Designing a minibinder against a bacterial OHCU decarboxylase

The target is a bacterial 2-oxo-4-hydroxy-4-carboxy-5-ureidoimidazoline (OHCU) decarboxylase, with the sequence: MRLEDLNALDEESAARQFLRCCGSSRWTRLMAAARPFASAEAMALVADAKWSALDREDWLEAFAAHPKIGVSGSHRPGGSRGPAGSDWSRGKDAERWSDQEQAGVADAAEATRRRLAEANREYQARFGYIFIVCATGRTAGEMLDILERRLKNDEAGEIQLAAEEQRRITRLRLAKLLEADQDTTT

The starting design is a 65-residue minibinder: NSPSDAGLSPEQRKRKRKLKEALTKILVAKYKEVTKAFEEGKITWKERKELVMALADAAQAVPRA

Structure prediction before any mutation:
């Protein structure tokens, strides 16, 4: 959508658009209230600031809205991806963007996918939330290497790294949100 | 409009809006520099967070009463 159209939405409609970018309800309301934005870059600055100011529980809410690494891409026998279960979910677009962002995992060798699934379970058992990584531009092997290094972090350091990865995902999705209405031609 | 726009003439509101736009542009440029410095390893994640929060606060406060 165009930035001017996003700025002109009513507050609830704007929050629903921001929910496609980040699963924190508080963040989506803060973003809707911070409008109008003068540019995409000004919006990115405010988005980073509002995200950084959230508390742990707001971060955990956003992390829980993601699918686990290694389960996206619809390759599981007899399984379909569960729909996003929230009234604010723009499930099809958020799931489509998540699948695009994780395309490298879908093509990975079977052994690497199995190790990713195991390491994701270890991660969640240790930290209490799923492994968050911005997958764009990374191979499955690179993501596994990152995951194995991050498993060694302390809890206080790890949630800050997870929040930084969410920040990167949110930035990519904000760019996609502003581009979505330009797909009609060219 | 902010509460500080109350009692301003149309010309004063236009000048205030143009100043806010110019200052926001400067703050966005600094935000890009801070992000680049973080990506290059020149500042920590915590330092970047503090700078980005300060830049956004400044962008939203200008021109606040």
């Amino acid at each position: 959508m165009r930035l001017e159209d996003l700025n002109a939405l009513d507050e609830e409609s704007a929050a629903r658009q921001f929910l496609r970018c980040c699963g924190s309800s508080r963040w989506t309301r803060l973003m809707a209230a911070a409008r109008p934005f003068a540019s995409a870059e000004a919006m990115a600055l405010v988005a980073d600031a509002k995200w950084s100011a959230l508390d742990r529980e707001d971060w955990l809410e956003a992390f829980a809205a993601h699918p686990k690494i290694g389960v996206s891409g619809s390759h599981r026998p007899g399984g379909s991806r569960g729909p996003a279960g929230s009234d604010w979910s723009r499930g099809k677009d958020a799931e489509r963007w998540s699948d695009q962002e994780q395309a490298g995992v879908a093509d990975a060798a079977e052994a690497t996918r199995r190790r990713l699934a195991e390491a994701n379970r270890e991660y969640q058992a240790r930290f209490g939330y799923i492994f968050i990584v911005c997958a764009t531009g990374r191979t499955a092997g690179e993501m596994l290497d990152i995951l194995e290094r991050r498993l060694k972090n302390d809890e206080a350091g790890e949630i800050q790294l997870a929040a930084e990865e969410q920040r990167r995902i949110t930035r990519l999705r904000l760019a996609k949100l502003l581009e979505a209405d330009q797909d009609t031609t060219t | 409009n902010s509460p500080s726009d109350a009692g301003l003439s149309p010309e004063q509101r236009k000048r205030k809006r143009k100043l806010k736009e110019a200052l926001t542009k400067i703050l966005v440029a600094k935000y890009k520099e801070v992000t680049k410095a973080f990506e290059e390893g020149k500042i920590t994640w915590k330092e970047r967070k503090e700078l980005v929060m300060a830049l956004a606060d400044a962008a939203q406060a200008v021109p606040r009463a």

The site centers on a helical stretch of the target from E41 to A53, which mixes nonpolar residues (A42, L45, V46, A49) with polar ones (E41, D48, K50, S52). To one side lie A33, A34 and a loop containing R35, P36 and A38; to the other lie W59, Q160, E164, R167 and R171. The binder meets this surface with two helices, the first contributing V28 and Y31, and the second a series of residues from W45 to Q60. All structures and outcomes here are computed predictions, and none has been tested in the laboratory.

The first design carries K49→L, in the binder's second helix, and its predicted effect on binding is favorable. The lysine rests against target S52, whereas the leucine covers both S52 and A53. Binder M53 gives up its contact with A53, but binder T24, W45 and A59 gain contacts with target E41, S52 and A42, respectively. A compact nonpolar side chain probably suits this small, uncharged patch better than a long, charged one. L49 is carried forward.

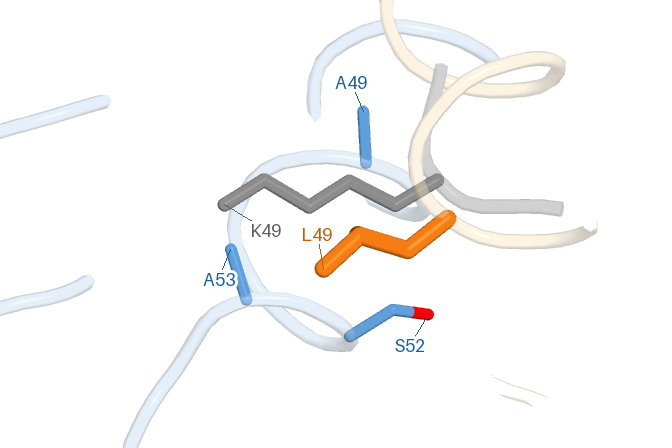
K49→L beside target A49, S52 and A53, with the old side chain in gray, the new one in orange and target residues in blue. The close-ups each come from a single predicted structure, whose polar contacts are dashed; the text follows the consensus of the predictions, so the two can differ.

Following Y31→I, the target is predicted to be bound far less well than by the best design so far. From the first helix, the tyrosine lays its ring against target L45 and D48 and hydrogen-bonds to D48. Isoleucine is shorter and has no hydroxyl, so it probably cannot serve both roles. The variant has no reliable placement on the target, and Y31 stays.

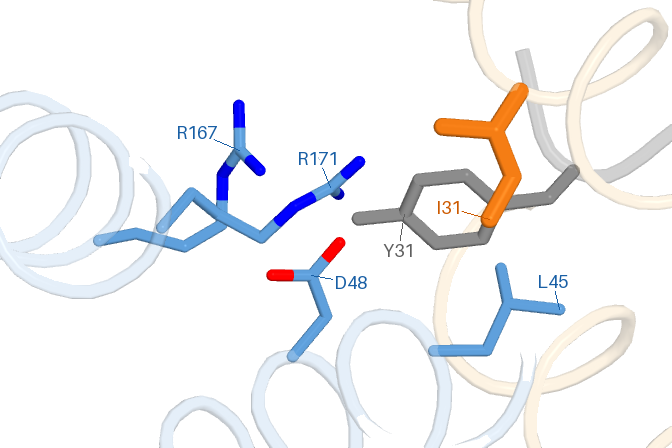
Y31→I with target L45, D48, R167 and R171.

Judged against the best design so far, R64→L confers weaker predicted binding. This arginine, near the end of the second helix, has no consistent target contact at this stage, and the leucine variant cannot be placed with confidence. The contacts do not explain the decline.

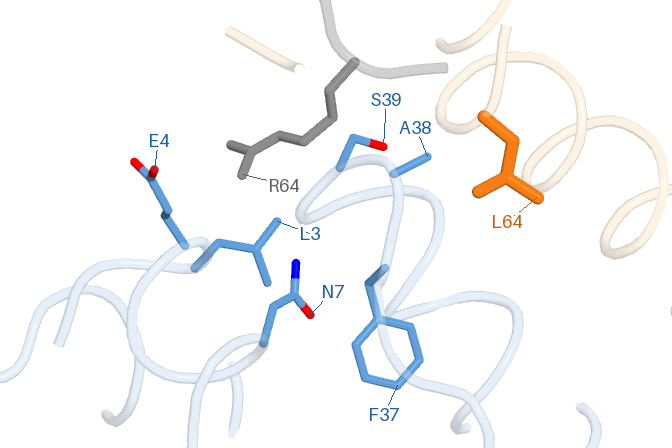
R64→L, laid onto the earlier pose, with target L3, E4, N7, F37, A38 and S39.

For R64→Y, at the same position, the computed effect is unfavorable. The tyrosine only grazes target P36. Binder T24 gains a contact with target A42, but binder W45 leaves target S52, binder A59 leaves A42, and binder Q60 loses a hydrogen bond to the backbone of target P36. The ring appears to offer too little to make up for these losses, and the arginine is retained.

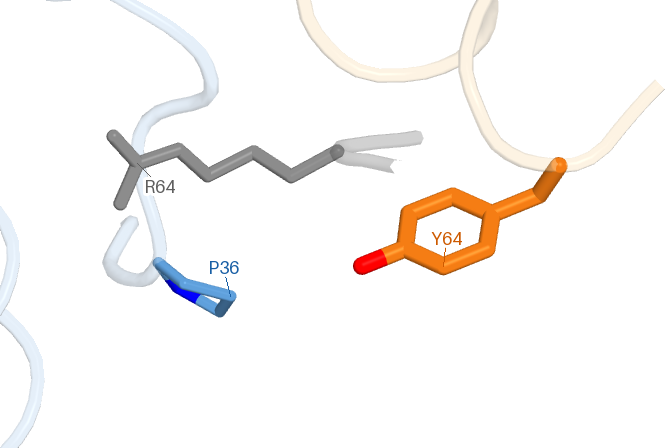
R64→Y next to target P36.

With L49→R, the design is expected to bind less well than the best so far. The arginine touches target S52 and hydrogen-bonds to its backbone, but does not cover A53 as leucine does. The binder shifts: its M53 returns to target A53, while its W45, A56 and A59 lose contacts with target S52, V46 and A42. Both lysine and arginine trail leucine here, which suggests that nonpolar coverage is worth more than an added hydrogen bond.

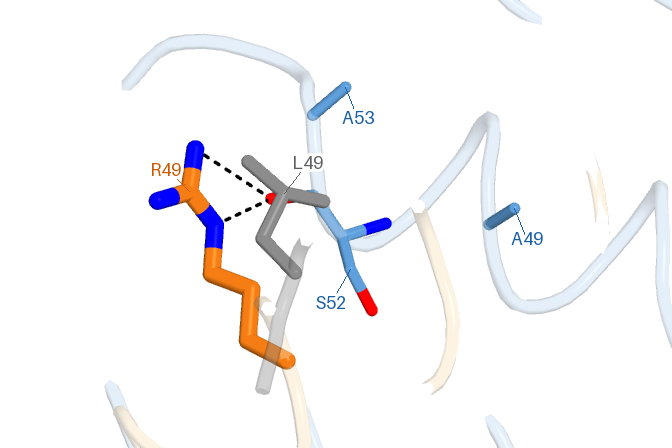
L49→R with target A49, S52 and A53.

Against the best design so far, F38→Y improves predicted binding. The phenylalanine, in the first helix, has no lasting contact with the target, while the tyrosine just reaches target E164. A hydroxyl may make the ring a better neighbor for a carboxylate, but so faint a contact does not fully explain the gain. Y38 joins L49 in the designs that follow.

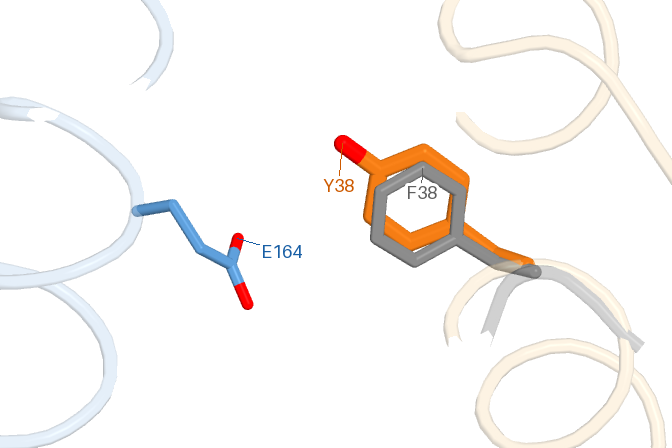
F38→Y near target E164.

The next design carries R64→E, with an unfavorable predicted effect. In the best design so far, which now includes Y38, the arginine hydrogen-bonds to the backbone of target A33 and R35. Glutamate makes no stable contact. Arginine can donate hydrogen bonds to backbone carbonyls and a carboxylate cannot, which may account for this result, although leucine and tyrosine fall short even before those bonds appear.

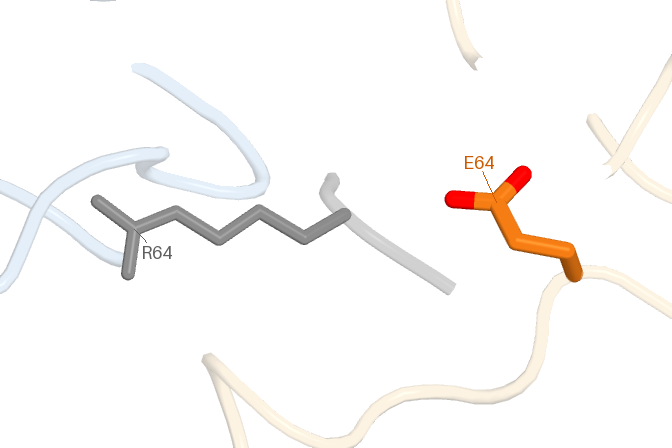
R64→E, with no target residue close enough to be drawn.

After R48→M, modelled binding is much weaker than that of the best design so far. This second-helix arginine forms a salt bridge with target D48 and a hydrogen bond with target S52, while also lying near the like-charged target R167. Methionine makes neither bond and merely brushes S52. A nonpolar side chain seems poorly matched to these polar surroundings.

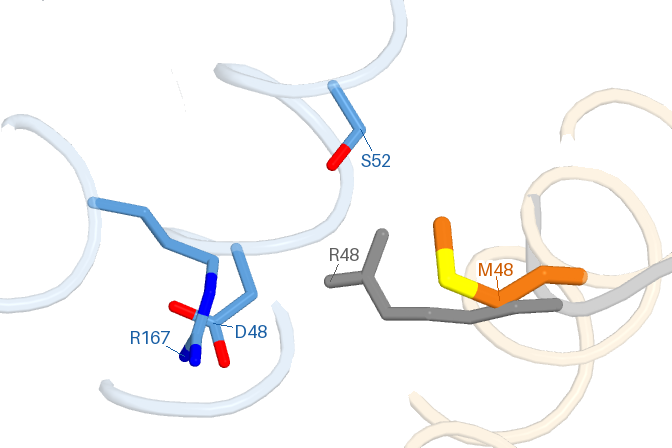
R48→M among target D48, S52 and R167.

Compared with the best design so far, A56→I greatly diminishes predicted binding. The alanine, in the middle of the second helix, sits against target L45 and V46. Those neighbors are hydrophobic, but a larger hydrophobic side chain helps only if there is room for it. The variant finds no dependable pose, perhaps because the branched isoleucine holds the helices apart.

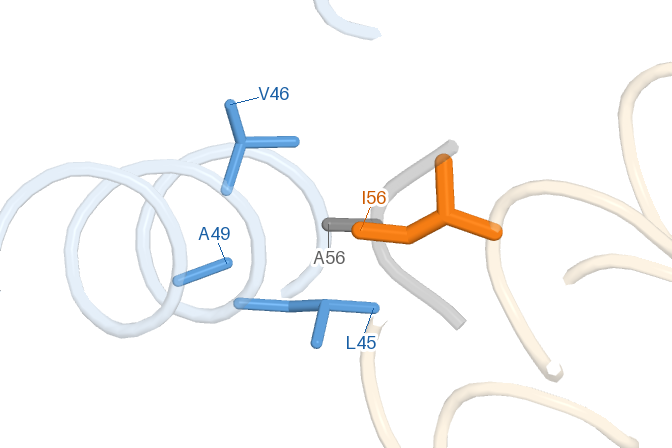
A56→I, laid onto the earlier pose, with target L45, V46 and A49.

For R48→F, the predicted effect is strongly unfavorable. The arginine's bonds to target D48 and S52 give way to a glancing contact with S52, and a new contact between binder P63 and target A38 does not compensate. Like methionine, phenylalanine brings nonpolar bulk to a place where it probably crowds polar groups without satisfying them.

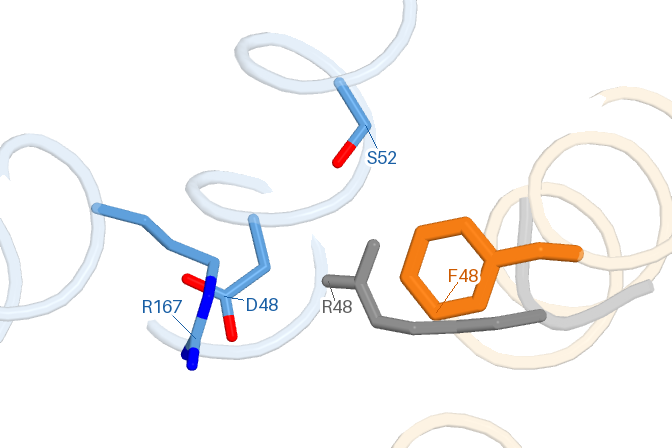
R48→F among target D48, S52 and R167.

Following Q60→S, the target is expected to be bound far more weakly than by the best design so far. The glutamine extends from the second helix to lie against target A34 and V46 and hydrogen-bond to target K50. Serine is also polar, but is probably too short to span these partners, and the variant's position on the target is uncertain. Q60 stays.

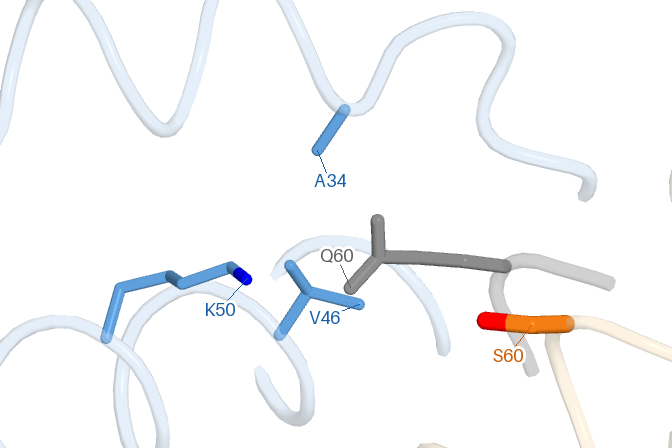
Q60→S, laid onto the earlier pose, with target A34, V46 and K50.

Judged against the best design so far, P63→A confers much stronger predicted binding. The proline only skims target P36 and A38, whereas the alanine settles against P36. Proline lacks the backbone NH needed for helical hydrogen bonding, so alanine may also let the end of the second helix lie more regularly against the target loop. A63 is carried forward with Y38 and L49.

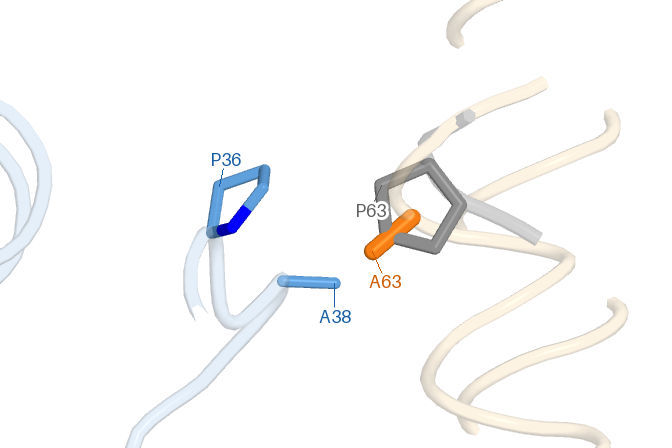
P63→A beside target P36 and A38.

The design with A56→G shows a strongly unfavorable computed effect. Without the methyl group, firm packing against target L45 and V46 fades to light contact with those residues and target A49, and binder L49 loses target A53. Glycine also tends to destabilize helices. Together with the isoleucine result, this suggests a space that needs filling but holds little more than a methyl group.

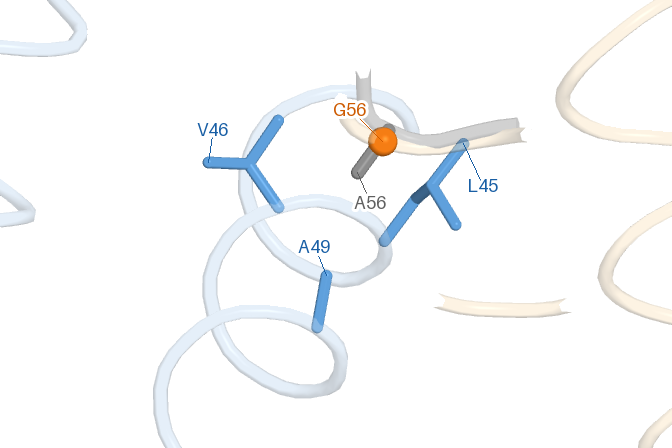
A56→G with target L45, V46 and A49.

With R48→N, the target is predicted to be bound about as well as by the best design so far. The asparagine keeps no regular target contact, so the bonds to target D48 and S52 are gone, and binder V52 no longer touches D48. The salt bridge is therefore apparently dispensable, perhaps because its loss is offset by relief from the repulsion of target R167. Methionine and phenylalanine also remove that charge, so their poor results more likely reflect nonpolar bulk. With no gain from the substitution, R48 remains.

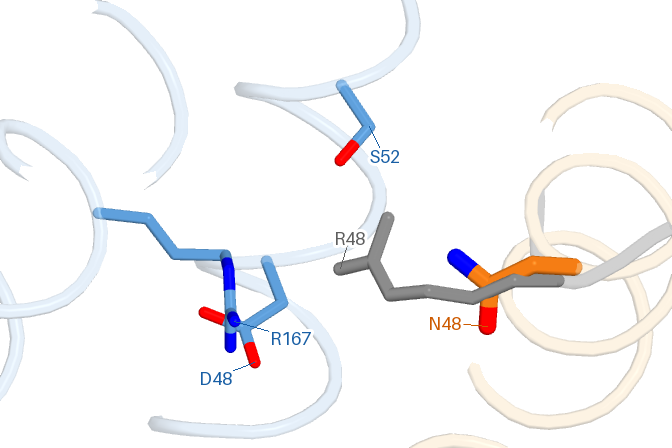
R48→N among target D48, S52 and R167.

Relative to the best design so far, W45→L leaves predicted binding essentially unchanged. The tryptophan, early in the second helix, lies against target W59 and Q160 and hydrogen-bonds to Q160; the leucine engages neither. Binder R48 also loses its hydrogen bond to target S52, and binder L49 its contact with target A53, while binder E39 is no longer close to the like-charged target E164. That relief may offset the losses, or this edge of the interface may simply contribute little. W45 is kept.

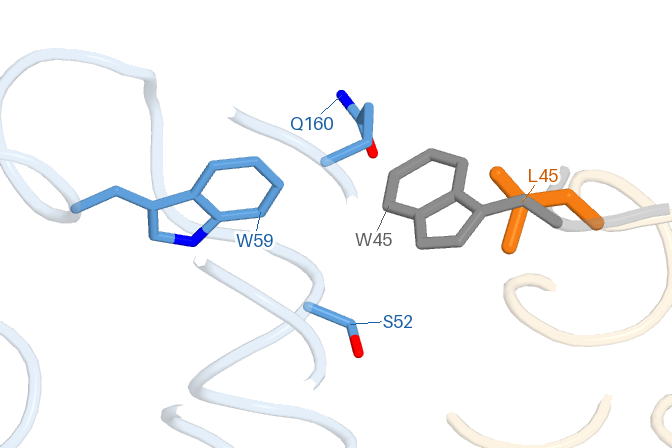
W45→L with target S52, W59 and Q160.

For A63→Y, the modelled effect is strongly unfavorable. Tyrosine rests on target P36 just as alanine does, but binder T24, L49 and Q60 lose their contacts with target A38, A53 and A34, respectively. The large ring probably preserves its own contact at the cost of the fit elsewhere.

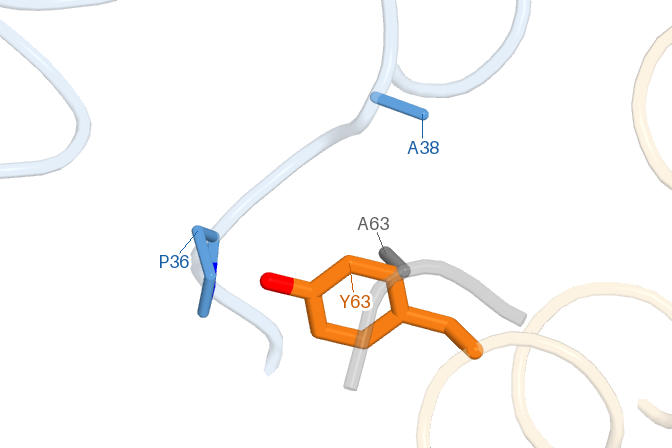
A63→Y beside target P36 and A38.

After L55→R, the design is expected to bind far less well than the best so far. Both side chains reach from the second helix to target L45, but with arginine, binder A63 loses its contact with target P36. A charged group is likely a poor partner for a leucine, and the lost contact hints that the disturbance spreads along the helix. L55 stays.

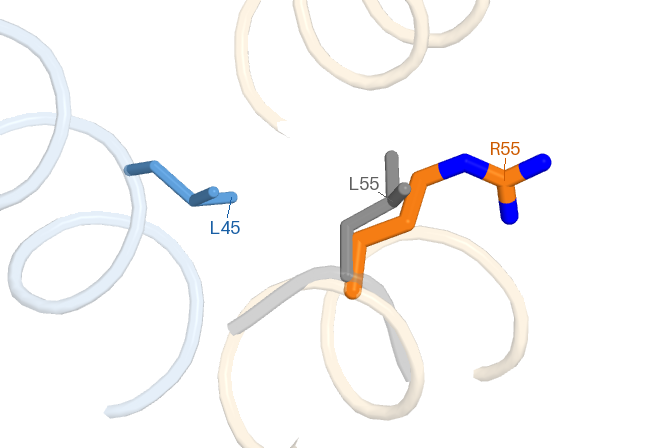
L55→R against target L45.

The best design overall combines F38→Y/K49→L/P63→A. Its predicted binding is far better than that of the starting design, and its interface is modelled with confidence. Its sequence is: NSPSDAGLSPEQRKRKRKLKEALTKILVAKYKEVTKAYEEGKITWKERLELVMALADAAQAVARA

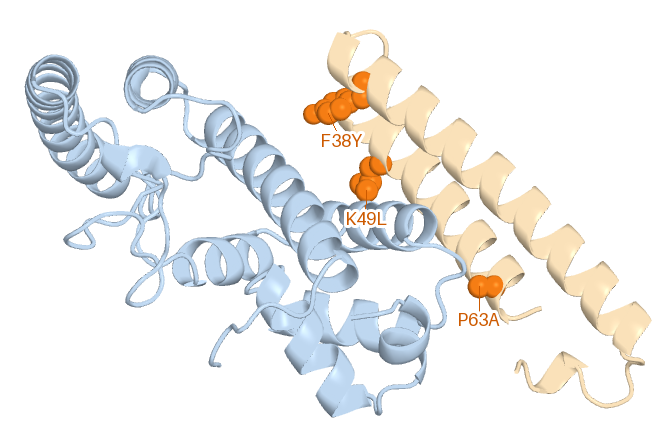
The final complex, with the target in pale blue, the binder in pale orange and the side chains that differ from the start as orange spheres.

The predictions favor a binder that fits closely around target L45 and V46. That means tyrosine at binder position 31, to cover L45 and hydrogen-bond to target D48, leucine at 55, and alanine at 56, where both isoleucine and glycine fare much worse. Leucine at binder position 49 suits target S52 and A53, and tyrosine is preferred to phenylalanine at 38, near target E164. Toward the target's P36 loop, the predictions favor the reach of glutamine at binder position 60, a small alanine at 63, and arginine at 64, which bonds to the target backbone.

Binder position 48 appears to need a polar side chain, though not necessarily a charged one, and position 45 tolerates leucine in place of tryptophan. The choices to avoid, according to these predictions, are a positive charge at 49 or 55, nonpolar bulk at 48, proline or a large ring at 63, and shorter side chains that give up the contacts of Y31 or Q60.